# Substitutions in a minibinder against a Nocardia DUF1579 domain-containing protein

Target sequence: MDTTFRSADALANVLHAQGPHPDHVEKLALFGQFIGSWRVTNRLRDADGSWTTYPGRWDFGWTLGGLAIQDVLDCPTAPNRYPGTTIRCYVPATDSWNAVWLDPHSGLHVTLHASSADTGIVLEGSTHVGTSVRWIFSNITDTSFHWQGYLARDATSFELVQEMAAHRLRDR

Starting binder sequence: MKTPSELVRELALRLLREILRANGDDDDDDDLANALIIGFPDDDGSYTVFVFTPYGPYILDVRA

The two are predicted to dock like this:
Amino acid sequence: MDTTFRSADALANVLHAQGPHPDHVEKLALFGQFIGSWRVTNRLRDADGSWTTYPGRWDFGWTLGGLAIQDVLDCPTAPNRYPGTTIRCYVPATDSWNAVWLDPHSGLHVTLHASSADTGIVLEGSTHVGTSVRWIFSNITDTSFHWQGYLARDATSFELVQEMAAHRLRDR
Amino acid sequence: MKTPSELVRELALRLLREILRANGDDDDDDDLANALIIGFPDDDGSYTVFVFTPYGPYILDVRA
């Protein structure tokens, strides 16, 4: 009996890319440094401003001919929140990055632009309903990084609402 | 006994349901069950609570 063939595998095969697009390797390293799998502790701000921490996994892969990186963040013990995904596209014509986070559980999506800074990577943008956000990768090494998510409470004030510590999982 | 977070969440959703009903909008509790809720305590003991739904953020002043 052969029930394993499904047409769904065709899309996965064309989405996957083995590495960065060869014309832009150095630029693509900005997010290419995260390719692979990571164990995270995901600290989320609750309705009263207090914090709850969830274990999770974050997986990054090359896609779209190596001009994009997509990740899946999954924290199965966090209620009604995960998995979610970000696609991060390098745009050679503008030397810039566009990113979109999608959360099908809440329907939230966030559109951002990325830039490098001396201390890491800063993404700035807004939710689909206009609330400003700022996401920061920092303390980046080959095996660890920190991530912080800020939400604008008003026009002048960003507040921390999410924080992750990530440690690379070794492939065996 | 409810934690402070559980209490603030419950009050925010109750207030939001009242606002939506007063405006003649959908009052289906399942639509709000998956809302992302993030709050900030204020100096006066109230909370500024963001409720994110597919249709918008709602910013509520919640007094627990």
């Amino acid at each position: 009996m052969d029930t394993t063939f499904r047409s769904a595998d065709a899309l996965a095969n064309v989405l996957h890319a083995q590495g960065p697009h060869p014309d832009h390797v150095e630029k693509l390293a900005l997010f290419g440094q995260f390719i692979g799998s990571w164990r995270v502790t995901n600290r989320l701000r609750d309705a009263d401003g207090s914090w709850t921490t969830y274990p999770g996994r974050w997986d990054f892969g090359w896609t779209l001919g190596g001009l994009a990186i997509q990740d899946v963040l999954d924290c199965p013990t966090a209620p009604n929140r995960y998995p979610g995904t970000t696609i991060r596209c390098y745009v050679p014509a503008t030397d810039s990055w566009n990113a979109v986070w999608l959360d099908p559980h809440s329907g939230l999506h966030v559109t951002l632009h990325a830039s490098s800074a001396d201390t890491g990577i800063v993404l700035e943008g807004s939710t689909h309903v206009g609330t400003s956000v700022r996401w920061i990768f920092s303390n980046i090494t080959d095996t660890s990084f920190h991530w912080q998510g800020y939400l604008a409470r008003d026009a002048t004030s960003f507040e921390l609402v999410q924080e992750m510590a990530a440690h690379r999982l070794r492939d065996r | 006994m409810k934690t402070p977070s559980e209490l603030v969440r419950e009050l925010a959703l109750r207030l939001l349901r009242e606002i939506l009903r007063a405006n003649g909008d959908d009052d289906d509790d399942d639509d709000l069950a998956n809302a992302l809720i993030i709050g900030f305590p204020d100096d006066d003991g109230s909370y500024t609570v963001f409720v994110f739904t597919p249709y918008g953020p709602y910013i509520l002043d919640v007094r627990a």

All structures and binding effects described here were computed, and none was measured experimentally.

## Step 1: V8R/P41K/G56Y

Binder V8, in the helix, packed against target A47 and D48, while binder P41 and G56 only grazed the target. Predicted binding was far weaker with V8R/P41K/G56Y, and no reliable complex emerged. Arginine may have been too large for position 8, although any of the substitutions could have been responsible.

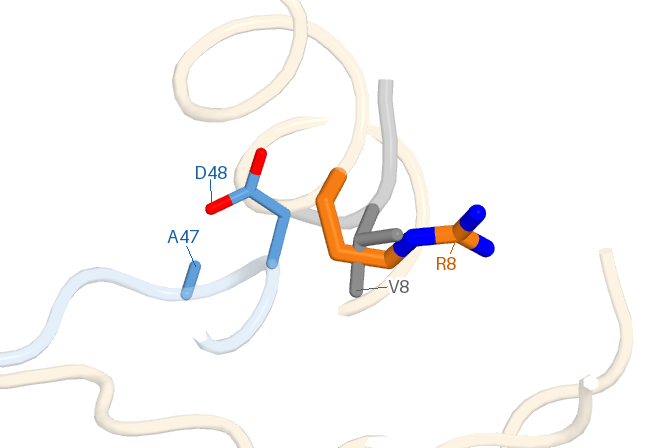
V8R beside target A47 and D48, with the old side chain gray, the new one orange and target residues blue. Here and below, any dashes link polar atoms that lie close in one sampled model; the text goes by what most predictions agree on, which may be fewer bonds.

## Step 2: G39A/F52H

In the binder's first strand, G39 formed backbone hydrogen bonds with target D46, A47 and G49; in the second, F52 packed on target T131 and L151. Computed binding went down sharply with G39A/F52H, leaving the binder's placement uncertain. A methyl group may have crowded the backbone pairing, or polar histidine may have suited the leucine poorly.

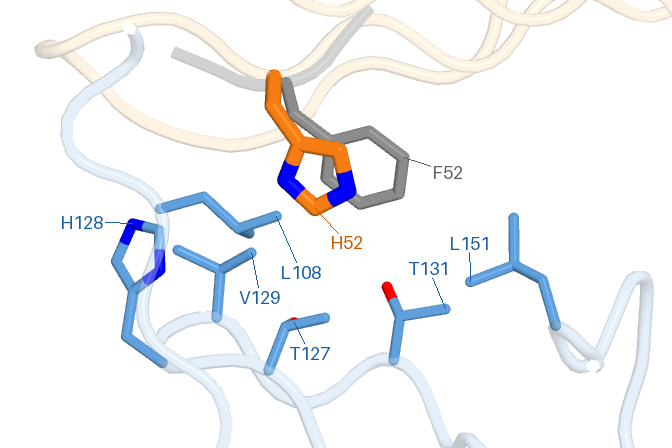
F52H, overlaid on the earlier pose, near target T131 and L151.

## Step 3: P4H/N34L/Y47H

The binder's loop residue N34 hydrogen-bonded to target N80, while binder Y47 lay against target D48 and P4 brushed it. P4H/N34L/Y47H was expected to hurt greatly and gave no dependable pose. Leucine's side chain cannot form hydrogen bonds, which may have contributed.

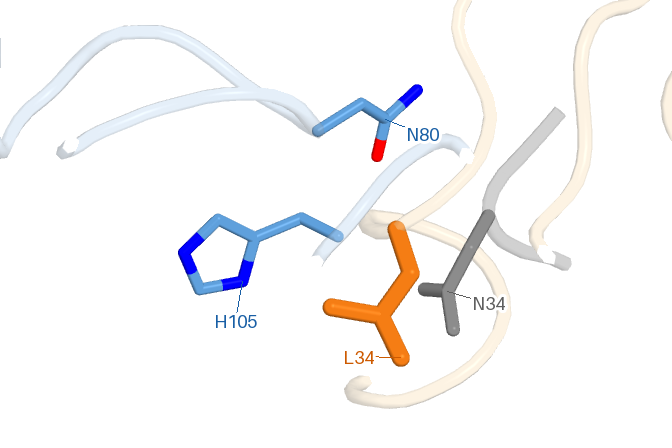
N34L near target N80 and H105.

## Step 4: N34G/F40K/P41N

This step replaced binder N34 and P41 along with F40, whose ring rested on target R45, R153, E159 and V161. Predicted affinity decreased steeply, and the complex could not be modelled with confidence. Lysine at 40 plausibly gave up broad packing while placing a positive charge near two arginines.

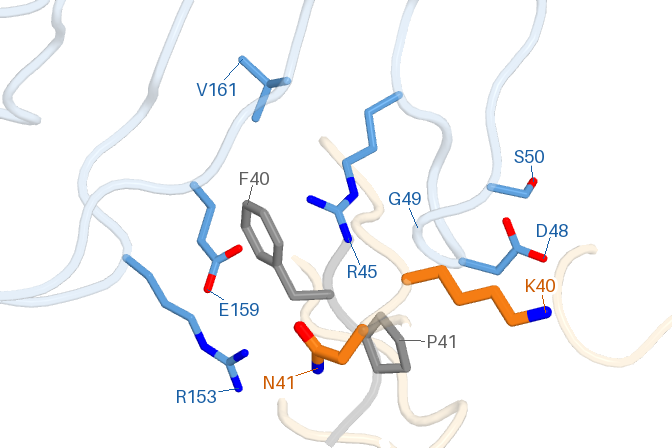
F40K/P41N, overlaid on the earlier pose, near target R45, R153, E159 and V161.

## Step 5: F52G/P54I

F52G/P54I removed the binder ring beside target L151 and a loop proline whose backbone bonded to target H128. Computed binding went far down. G52 only skimmed target S106 and L108, I54 met target G107, and binder positions 53 and 54 both lost their bonds to H128. Removing the ring probably left this patch poorly filled.

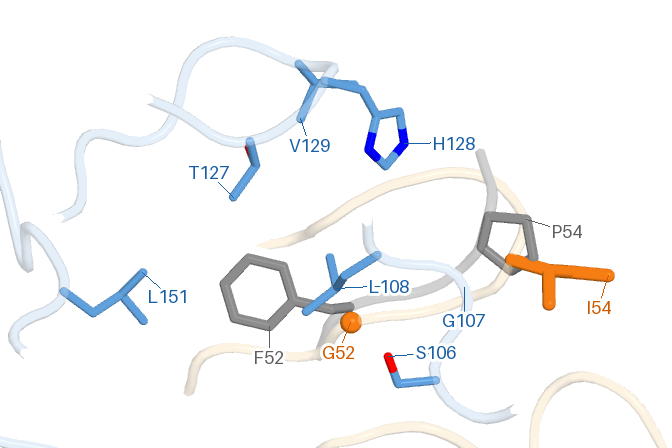
F52G/P54I near target G107, L108, H128 and L151.

## Step 6: V8A/R9K

V8A/R9K shortened two side chains in the binder's helix: V8 packed on target A47 and D48, and R9 lightly touched A47. Predicted binding was much weaker. Both positions kept their contacts, although binder S5 stopped packing on D48. That small difference did not explain so large a drop.

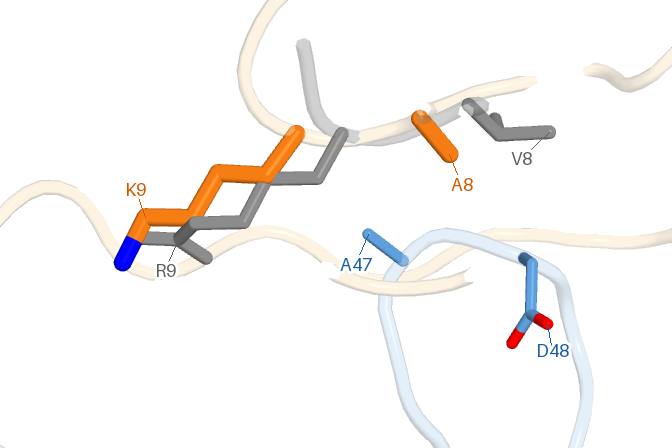
V8A/R9K beside target A47 and D48.

## Step 7: N34H/P57W

Binder N34 bonded to target N80, and P57, in the binder's third strand, sat against target V129. N34H/P57W was expected to hurt. W57 reached target T131 as well as V129, but H34 merely brushed N80, and binder P54 lost its bond to target H128. The lost hydrogen bonds may have outweighed the added packing.

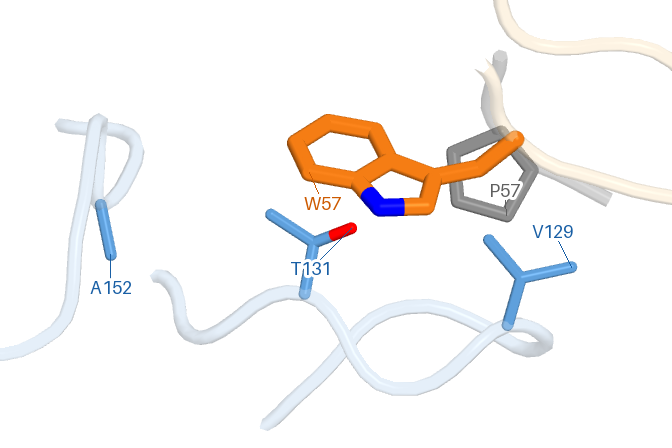
P57W near target V129 and T131.

## Step 8: F40A/F50V/F52M

F40A/F50V/F52M replaced the binder phenylalanines that together covered target R45, T131, L151, R153, E159 and V161. Predicted affinity decreased greatly, with no credible bound arrangement. The replacements were still nonpolar, suggesting that side-chain size and shape mattered too.

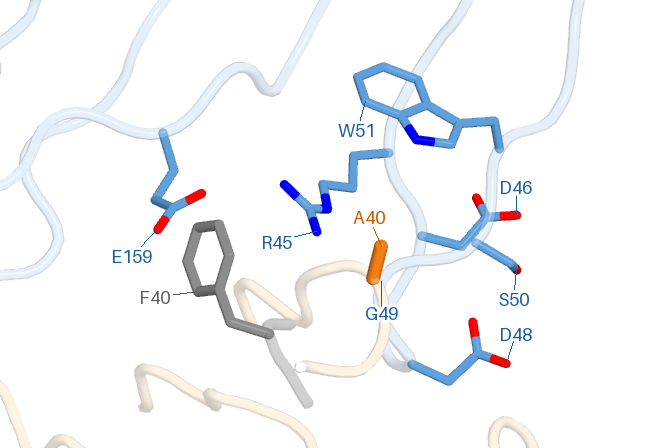
F40A, overlaid on the earlier pose, near target R45 and E159.

## Step 9: L36F/F50K

Binder L36 leaned on target R81, and binder F50 on target L151 and R153. With L36F/F50K, computed binding went down heavily and the pose was unresolved. Lysine was probably a poor partner for a leucine and a like-charged arginine, though the bulkier F36 could also have interfered.

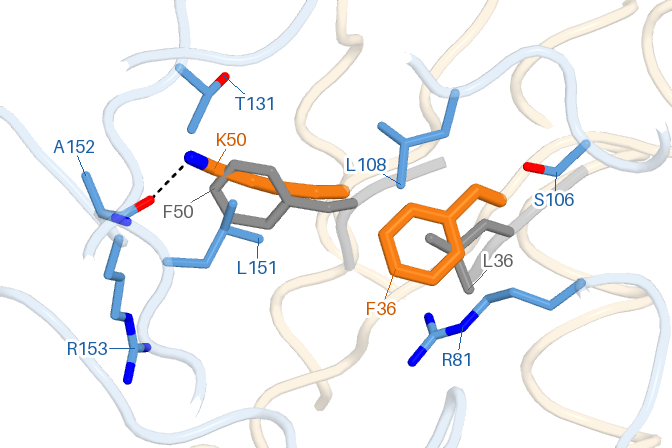
L36F/F50K near target R81, L151 and R153.

## Step 10: G39A/P57Q

G39A/P57Q altered the binder's backbone-pairing glycine and the proline against target V129. Predicted binding was far weaker, and the binder could not be placed reliably. G39A was shared with step 2, suggesting little room at that position, but it was never tested alone.

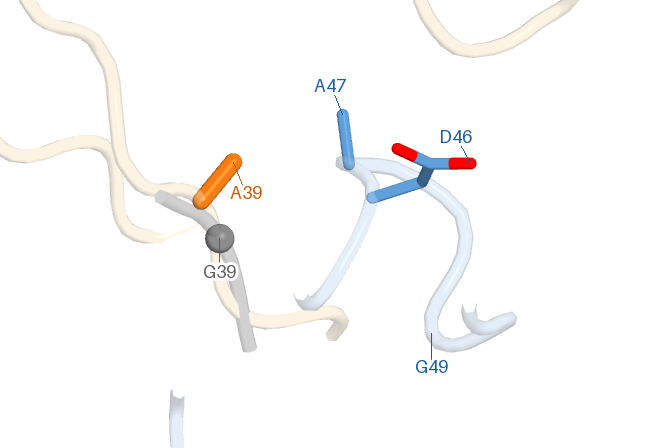
G39A beside target D46, A47 and G49.

## Step 11: S5A/D42E/T48E

Binder S5 packed on target D48 and bonded to it through the backbone. Target R153 formed a salt bridge with binder D42 and a hydrogen bond with binder T48. Predicted affinity increased with S5A/D42E/T48E, which became the working design.

Both glutamates formed salt bridges with R153, while A5 kept the backbone bond and added packing on target D46. Binder G39 traded its bond to target A47 for one to R45. The second acidic partner for R153 was a plausible source of the gain, though it was not isolated.

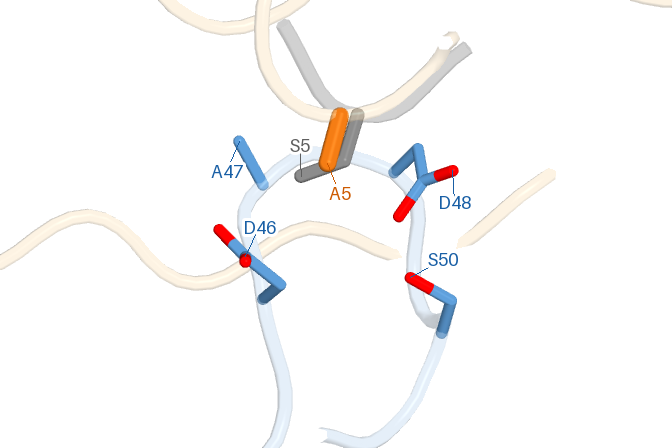
S5A beside target D46 and D48.

## Step 12: F40M/F52M/G56E

In the working design, F40 covered target R45, R153, E159 and V161, F52 covered target V129, T131 and L151, and G56 grazed V129. F40M/F52M/G56E was expected to hurt. M40 lost R45 and V161, M52 shifted from T131 and L151 toward target T127 and H128, and E56 added no contact. Flexible methionines apparently filled these surfaces less well than flat rings.

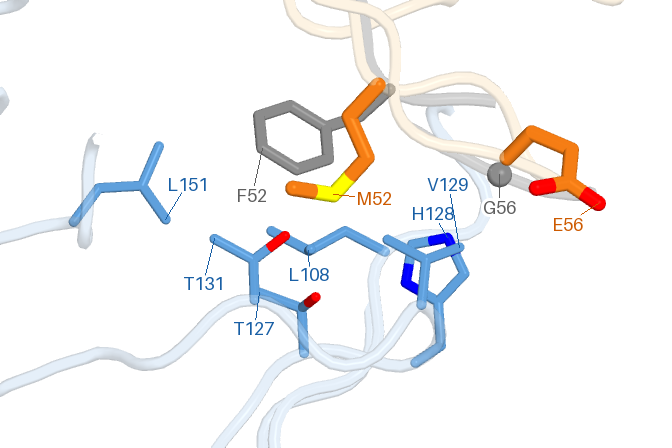
F52M/G56E near target T127, H128, V129 and L151.

## Step 13: G56A/P57L

G56A/P57L changed neighboring binder residues at target V129, which the glycine brushed and the proline packed against. Computed binding went up, and both substitutions were carried forward.

The two positions kept the same partner. Elsewhere, binder R9 gained a salt bridge with target D46, F52 reached target T127, and G39 lost its bond to target R45. Leucine may have fitted the valine better, or replacing glycine and proline may have steadied the strand.

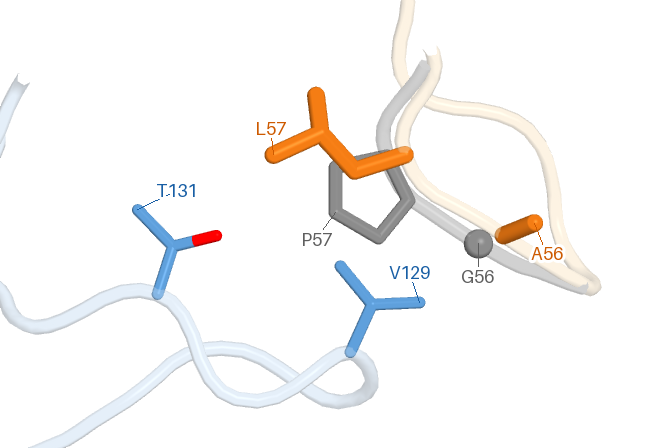
G56A/P57L near target V129 and T131.

## Step 14: L36M/I37V/F50W

Binder L36 contacted target R81, I37 contacted target A47, and F50 spanned target L151 and R153. Predicted affinity was about unchanged by L36M/I37V/F50W, so the working design was retained. M36 added target L108 and V37 kept A47, but W50 lost L151, and the new R9 and F52 contacts from step 13 disappeared. Gains and losses may have cancelled.

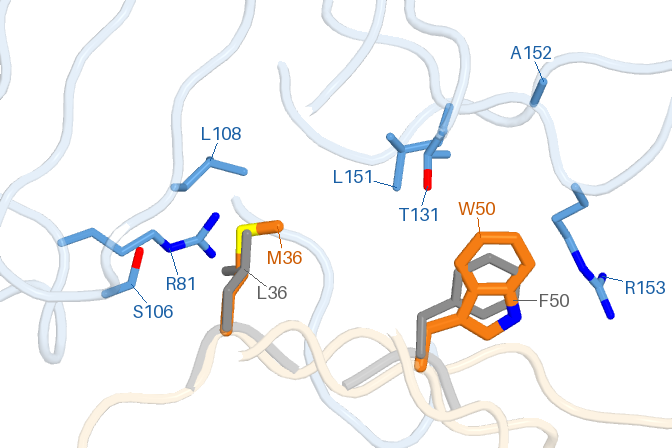
L36M/F50W near target R81, L108, L151 and R153.

## Step 15: L36M/F50W/F52Y

L36M and F50W were next combined with F52Y, at the binder ring lying on target T127, V129, T131 and L151. Computed binding stayed roughly level, and the variant was not adopted. Y52 hydrogen-bonded to T131 and M36 again reached target L108, but neither W50 nor Y52 packed on L151, and binder L57 lost V129. The new bond perhaps only offset lost packing.

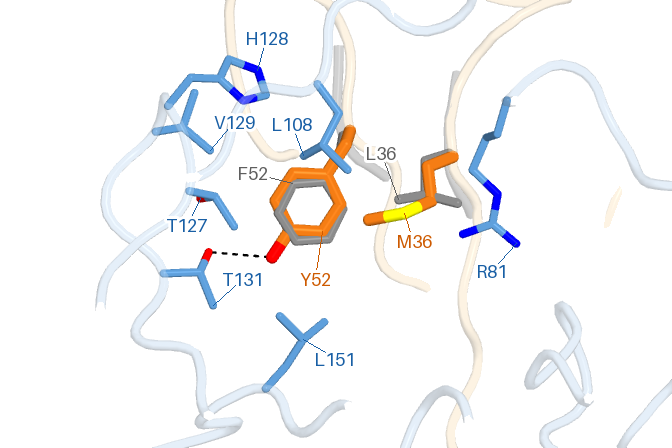
L36M/F52Y near target R81, L108, V129 and T131.

## Step 16: A35D/G39R

Binder A35, in a loop, had no consistent target contact, whereas G39 paired with the backbone of target D46 and G49. Predicted binding was much weaker with A35D/G39R, and no trustworthy pose was found. Arginine probably obstructed the pairing, consistent with the alanine variants, although A35D could have contributed.

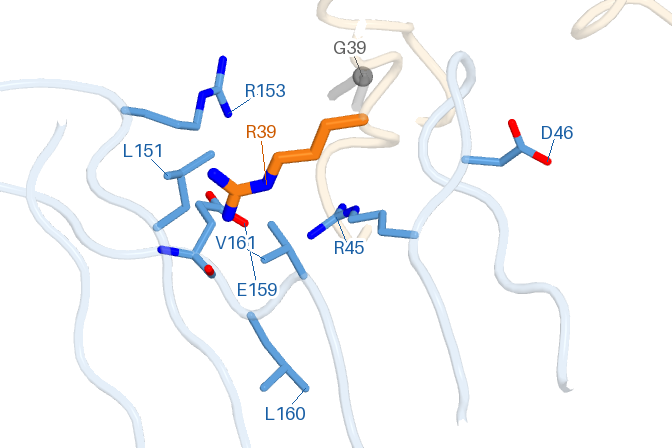
G39R, overlaid on the earlier pose, near target R45, D46 and V161.

## Final design and target preferences

The best design came from step 13 and carried S5A/D42E/T48E/G56A/P57L. Its interface was modelled confidently, and its predicted binding was far stronger than that of the starting design.

Final binder sequence: MKTPAELVRELALRLLREILRANGDDDDDDDLANALIIGFPEDDGSYEVFVFTPYALYILDVRA

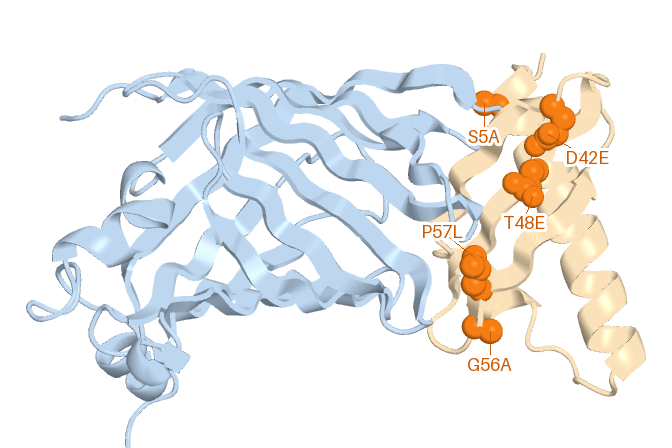
The final complex, with the target pale blue, the binder pale orange and side chains that differ from the start as orange spheres.

Because substitutions were tested in groups, the preferences at each position remained inferences. The predictions favored glycine at binder position 39, pairing with the target backbone at D46 and G49, and aromatic rings at 40, 50 and 52, covering the surface around target V161, R153 and L151. Variants with tryptophan at 50, with or without tyrosine at 52, were tolerated without a predicted gain.

Around this core, the predictions favored glutamates at binder 42 and 48 for target R153, alanine at 56 and leucine at 57 beside target V129, and asparagine at 34 for target N80. In the helix, they favored A5, V8 and R9 against target D46, A47 and D48. They argued against any side chain at 39, lysine near target R153, and small or flexible replacements for the aromatic rings.